The target was the TetR family transcriptional regulator C-terminal domain-containing protein from Bacteroidota.

Target sequence: MNQFKELLERSEQPIELIKNFFLGIADEGEKSHKKGCIVANTIVEMTFVDEDLEKEAAQILKDTEALYTNTIISEQRKGNLQSAISADVLGKHLITLWCGINSSRRIYPDRNILHQQIELQLQILQ

Starting minibinder: SSESLAEVIRALLKLLMFAFFADGDAINEIVDDAQRALKRYLRDEERAAKLQEALDGMRSDNPDERRRAMNRLYELLRDMLAEARERRRR

Predicted complex (target, then binder):
């Protein structure tokens, strides 16, 4: 069972839990920032090299997207999320943000810079 | 076999992606999944021993030890991916 899925399902405020996951990236050390995200890196490195490993890495991101999308659907139904943007689009946006932040943390390994950028990008989850 | 290598790689990718968000109890379940996959991986006894040692470190109550274990797993996984890349070129 995916422990991330269970954390989201049990949370009284799952949108805040998601936001805290992203904000936590800023708090990691400089060595971790330089490494980025190994899942995203594996997709790039295995393209045209090992289709099975590329698909495994891509599936992890797709599964995470589905968790975000399903959480957003539930919170929109409850009236806890005011955005008019569809849950499908918001879920994909969060994956785009994940990949983008994990690339930019390699360039700007500074907690305050990353925290401000992540907060800005998370405003879409009003 | 190649299936068991892919299963270990998949478990390590999940661990490294989600360990950042997990607390101690959630980490133990993710580590359990990786250790089950590792039991079927008999290709390289030295690597399997290093993976097991690092997975044990992920269970530590000490955040510095967990961080060091994560770095070891990252490096071991990078080696495994590089090996897979070399085999496909043959």
């Amino acid at each position: 069972m995916n422990q991330f899925k269970e954390l989201l399902e049990r949370s009284e405020q799952p949108i805040e839990l998601i936001k805290n996951f992203f904000l936590g990236i800023a708090d990691e050390g400089e060595k971790s920032h330089k490494k980025g995200c190994i899942v995203a890196n594996t997709i790039v490195e295995m393209t045209f090299v090992d289709e099975d490993l590329e698909k495994e890495a891509a599936q992890i991101l797709k599964d995470t997207e589905a968790l975000y999308t399903n959480t957003i659907i539930s919170e929109q139904r409850k009236g806890n999320l005011q955005s008019a943007i569809s849950a499908d689009v918001l879920g994909k946006h969060l994956i785009t943000l994940w990949c983008g932040i994990n690339s930019s943390r390699r360039i700007y390994p500074d907690r305050n810079i990353l925290h401000q950028q992540i907060e800005l990008q998370l405003q879409i989850l009003q | 076999s190649s299936e068991s290598l892919a299963e270990v790689i998949r478990a390590l990718l999940k661990l490294l992606m989600f360990a950042f968000f997990a607390d101690g109890d959630a980490i133990n379940e993710i580590v359990d999944d990786a250790q089950r996959a590792l039991k079927r991986y008999l290709r390289d006894e030295e690597r399997a021993a290093k993976l097991q040692e690092a997975l044990d470190g992920m269970r530590s109550d000490n955040p510095d030890e967990r961080r060091r274990a994560m770095n070891r797993l990252y490096e071991l996984l990078r080696d495994m991916l590089a090996e897979a890349r070399e085999r496909r070129r043959r």

All structures and changes in binding described here were computed, not measured at the bench.

Following L13->I + R85->Q, the target was predicted to be bound worse than by the running best, then the starting design. Binder L13, on helix 1, had rested against target I38, V39, T42, A57 and I60, and R85, on helix 4, against target M46 and V49. The mutant could not be placed reliably, so a poor fit of the β-branched isoleucine and the shorter reach of glutamine were both possible causes.

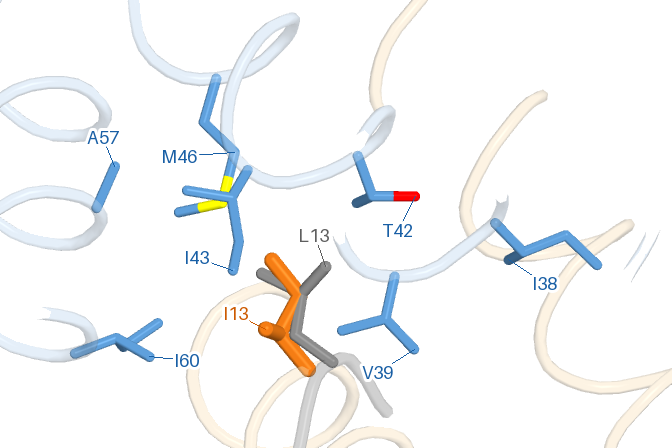
L13->I near target I38, V39, T42, A57 and I60, with the old side chain gray, the new one orange and target residues blue. In every panel, a dashed line is a polar contact in that particular model; some don't hold up in repeat predictions, and the text doesn't count them.

Predicted affinity decreased relative to the running best following F18->V. Binder F18, on helix 1, had lain against target F4. The smaller valine may have left that hydrophobic contact unfilled in this background, though there was no dependable pose to confirm it.

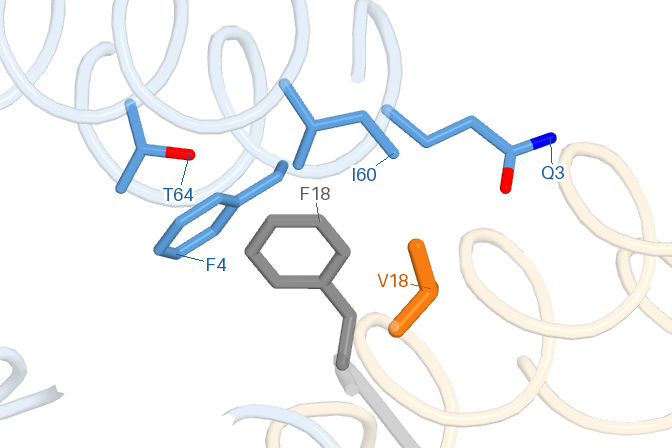
F18->V with target Q3, F4, I60 and T64.

As far as predicted binding went, I9->L + F20->L was detrimental. On binder helix 1, I9 had touched target L53, and F20 had covered target G24 and E28. Both positions stayed hydrophobic, suggesting that shape mattered at one or both, but the mutant's placement was uncertain.

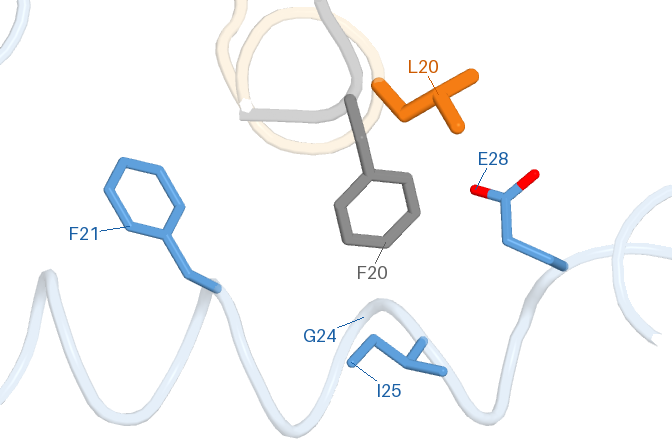
F20->L beside target F21, G24, I25 and E28.

With L16->E + Y74->F + R88->N, the target was expected to be bound less well than by the running best. Binder L16 and Y74 had both met target I38, while R88 had hydrogen-bonded to the backbone of target V49. No trustworthy pose emerged. A charge beside the nonpolar I38, a missing hydroxyl or a shortened hydrogen-bond donor could each have contributed.

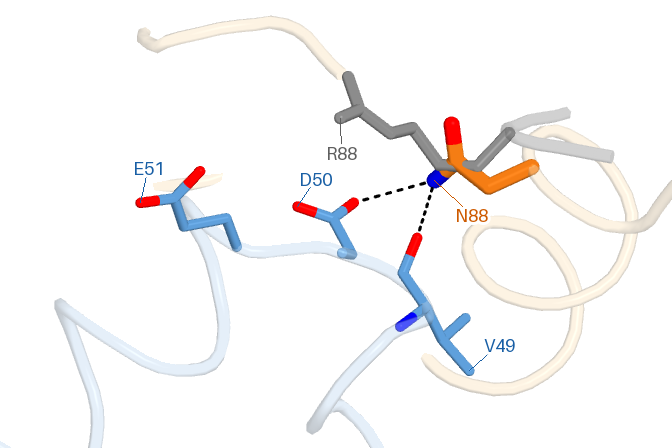
R88->N with target V49, D50 and E51.

Following A22->L, modelled affinity increased greatly, and this mutant became the running best. The alanine, in the binder loop after helix 1, had made no stable target contact, and the leucine only grazed target L7. Binder F18 gained a contact with target F21, while binder M17 left target T64 and binder R78 left target I38. The larger side chain may have extended the hydrophobic surface, but these modest shifts did not explain so large a gain.

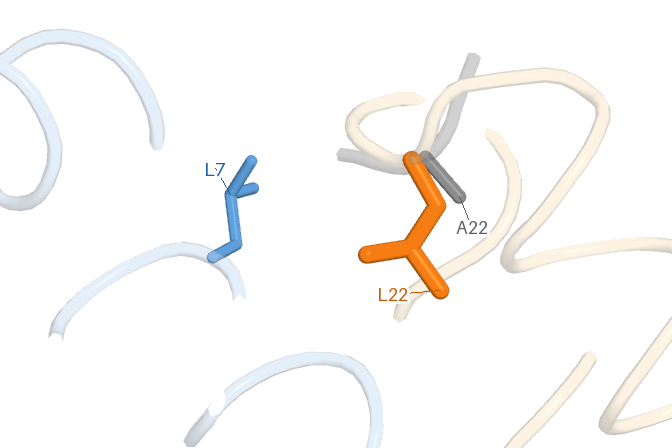
A22->L next to target L7.

For predicted binding, Y74->H was strongly detrimental. Histidine at this helix 4 position still lay against target K35 and I38, but binder N71 lost its hydrogen bond to target K35, and binder R78 its salt bridge to target E45. Gains elsewhere, including a bridge from binder R85 to that same E45, did not compensate. The smaller, more polar ring probably supported this part of the interface less well.

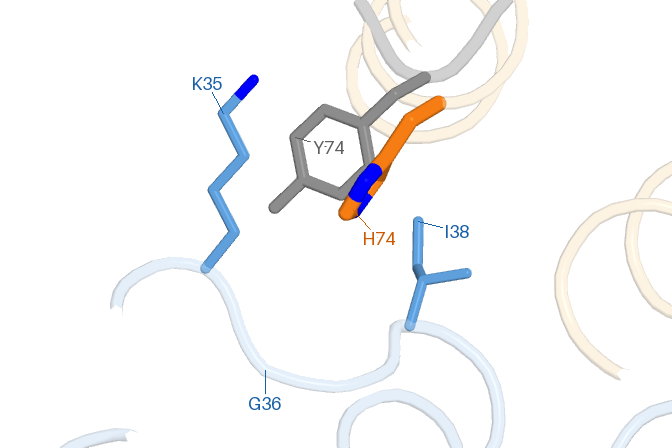
Y74->H with target K35, G36 and I38.

After F21->Y + Y74->H + R88->A, the target was predicted to be bound worse than by the running best. Binder Y21 kept the contact with target F21, and H74 those with target K35 and I38. A88 settled against target V49, which the arginine had only brushed. These contacts did not account for the decline.

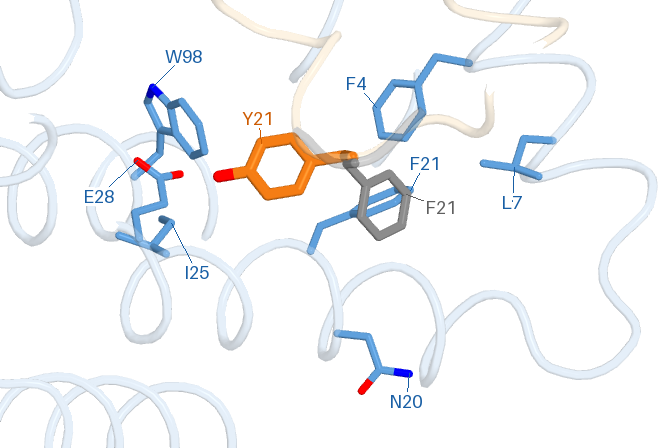
Binder F21->Y among target F4, L7, F21, I25, E28 and W98.

Computed affinity fell below that of the running best following K14->E + M17->R, both on helix 1. Binder position 14 exchanged its contact with target I60 for hydrogen bonds to the backbone of target M1, N2 and Q3. R17 kept target V39 and hydrogen-bonded to T64, but gave up methionine's contacts with L61 and W98. Binder L13 also lost target I38, A57 and I60, suggesting that the new polar bonds did not repay the lost hydrophobic packing.

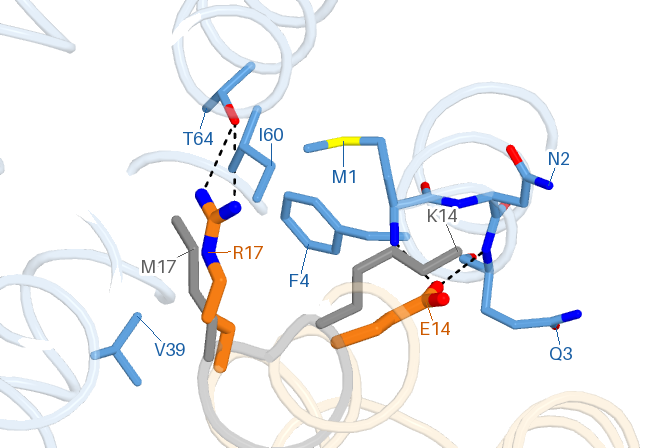
K14->E + M17->R with target M1, N2, Q3, V39, I60 and T64.

In terms of modelled binding, I9->Q + E29->V + L77->A was highly detrimental. Binder I9 had contacted target L53, and L77 target I38. E29, on helix 2, had touched target Q3 near the like-charged E6. Any relief of that repulsion was presumably outweighed by poorer nonpolar contacts, although the mutant had no reliable pose to inspect.

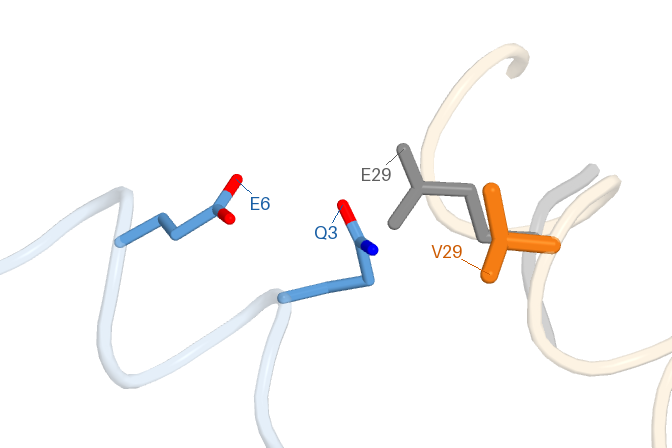
E29->V near target Q3 and E6.

With F21->Y alone, the target was expected to be bound worse than by the running best. The tyrosine, at the end of binder helix 1, retained target F21, added G24 and hydrogen-bonded to E28. The added contacts brought no benefit, perhaps because a hydroxyl is costly to desolvate in largely nonpolar surroundings.

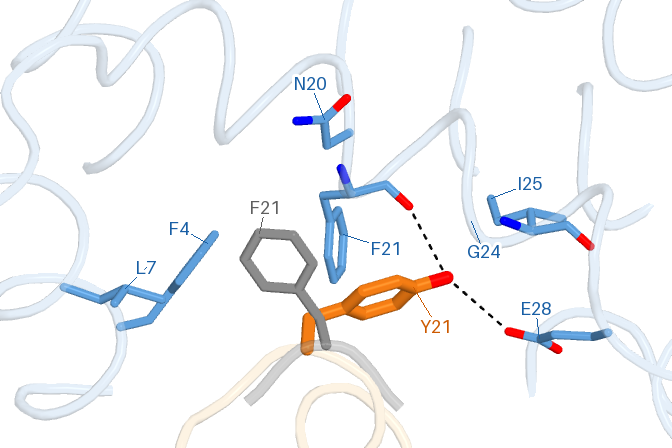
Binder F21->Y with target F4, F21, G24, I25 and E28.

Predicted affinity dropped far below that of the running best following F21->Y + Y74->H. Binder Y21 hydrogen-bonded to target E28 and the backbone of I25, and H74 stayed on target K35 and I38. Neither substitution rescued the other. The earlier mutant that also carried R88->A had fared less badly, so that alanine may have softened the loss.

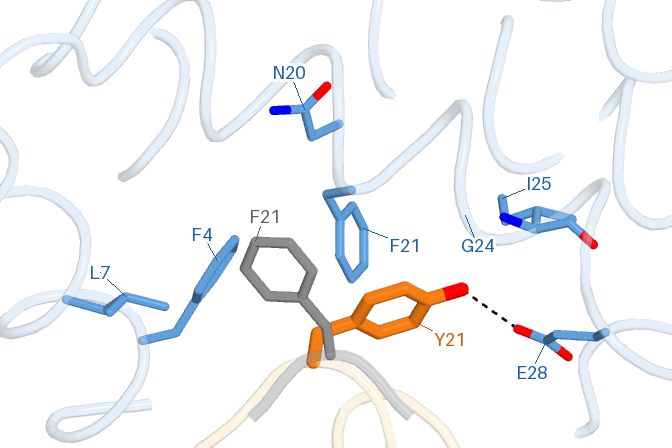
Binder F21->Y beside target N20, F21, G24, I25 and E28.

As far as predicted binding went, A84->V was about neutral, and the running best was unchanged. On binder helix 4, valine rested against target D50 and L53, which alanine had scarcely reached. There seemed to be room for the extra bulk, but little reward for it.

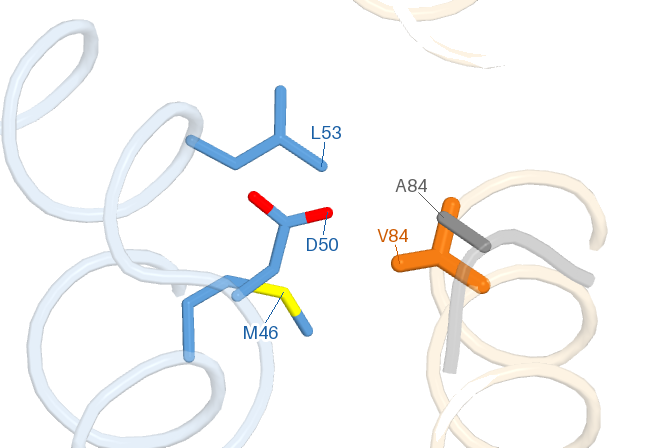
A84->V with target M46, D50 and L53.

Following F21->Y + R78->Q, the target was modelled as bound worse than by the running best. Binder Y21 again hydrogen-bonded to target E28. The uncharged Q78 lost the salt bridge to target E45 and merely skimmed I38, while binder E7 came close to the like-charged target E56. Since F21->Y was unfavorable alone, the cost of losing the bridge remained unclear.

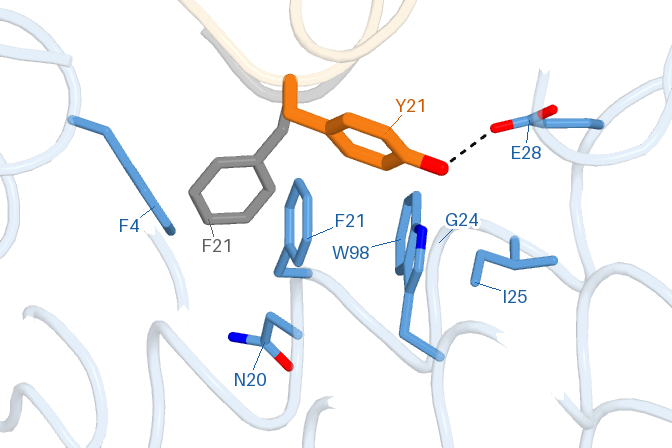
Binder F21->Y near target F21, G24, I25, E28 and W98.

Computed affinity increased following M17->H + D25->R, and both substitutions joined A22->L in the running best. Binder H17 kept target V39 and W98, traded L61 for I60 and hydrogen-bonded to T64. Binder F20 gained target F21, I25 and W98, although binder L13 and F18 shed some contacts. Histidine may have satisfied the threonine without arginine's length and charge. Position 25, on helix 2, had no lasting target contact before or after, but its charge reversal could also have contributed.

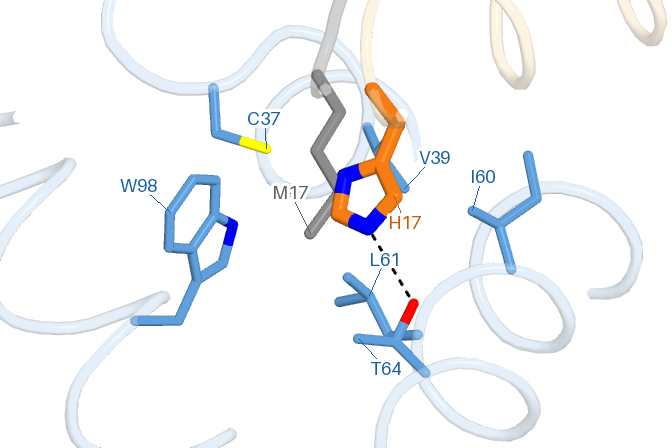
M17->H among target V39, I60, L61, T64 and W98.

For expected binding, F21->Y + A26->E + R78->D was severely detrimental. Binder Y21 hydrogen-bonded to target Y68, and position 26 exchanged target Q3 for a salt bridge with target R10. D78 lost the bridge to target E45, which an acid would tend to repel. Binder H17 also lost target W98, F20 lost target F21, and N71 lost target K35, suggesting a wider disturbance.

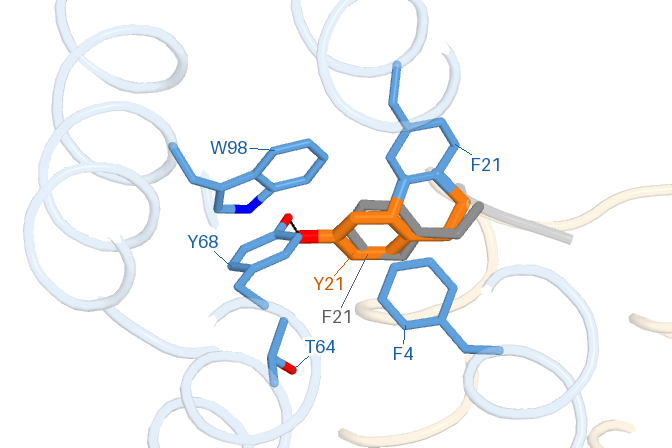
Binder F21->Y with target F4, F21, T64, Y68 and W98.

With A6->F + F18->V + A84->V, the target was predicted to be bound better than by the running best, and all three were carried forward. On binder helix 1, F6 spread over target D52, L53 and E56, where alanine had just reached L53. V18 gave up target F4 and I60 and only grazed M1, while V84 met target M46, D50 and L53. Elsewhere, binder L77 regained target I38, and losses included binder H17's contact with target W98. F18->V had been unfavorable alone and A84->V neutral, making F6 a plausible contributor, but it was never isolated and those backgrounds differed.

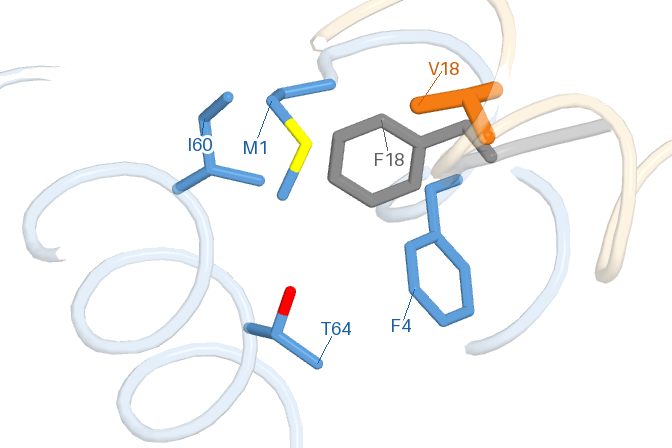
F18->V beside target M1, F4, I60 and T64.

Relative to the running best, modelled affinity decreased sharply following F21->Y + A69->G + R88->A. Binder F21 had nestled among target F4, F21 and W98, and R88 had touched target V49. A69 had made no persistent target contact, but glycine could have loosened helix 4. Without a credible pose, the loss could not be apportioned.

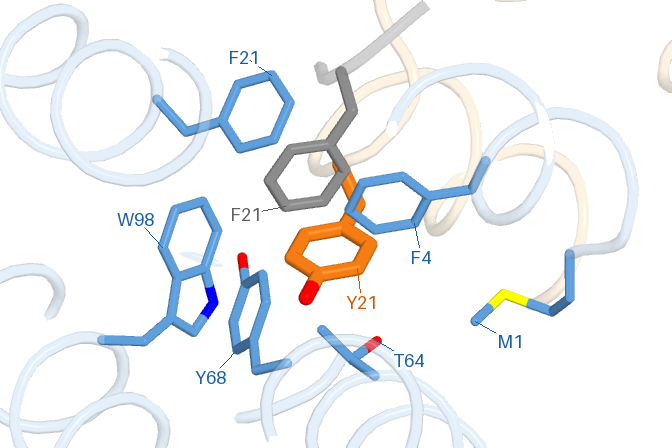
Binder F21->Y, laid onto the earlier design's pose, with target F4, F21, T64, Y68 and W98.

The best design overall carried A6->F + M17->H + F18->V + A22->L + D25->R + A84->V. It was predicted to bind far better than the start, with a confidently modelled interface.

Final minibinder: SSESLFEVIRALLKLLHVAFFLDGRAINEIVDDAQRALKRYLRDEERAAKLQEALDGMRSDNPDERRRAMNRLYELLRDMLAEVRERRRR

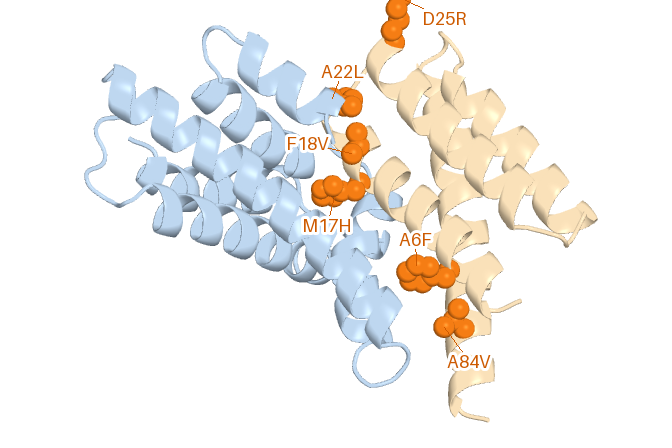
The final complex, with the target pale blue, the binder pale orange and side chains differing from the start as orange spheres.

The predictions favored a largely hydrophobic helix 1, with binder F20 and F21 against target F21 and W98, L13 and L16 on target I38, and F6 and I9 on target L53. Leucine at loop position 22, which finally lay against target Q3, F4 and L7, was the only substitution to help by itself. Polar side chains fitted where they had partners: binder R10 with target E56, H17 with target T64, N71 with target K35, and R78 and R85 with target E45. On helix 4, the favored design kept Y74 and L77 over target I38 and accommodated valine at 84.

The predictions argued most clearly against histidine at binder position 74 and tyrosine at 21, even when the latter added hydrogen bonds. Valine at 18 was unfavorable in the starting design but tolerated in the final combination. Polar replacements for binder I9 or L16, the K14->E + M17->R pair and removal of the positive charge at 78 also looked best avoided, though that evidence came only from combined substitutions.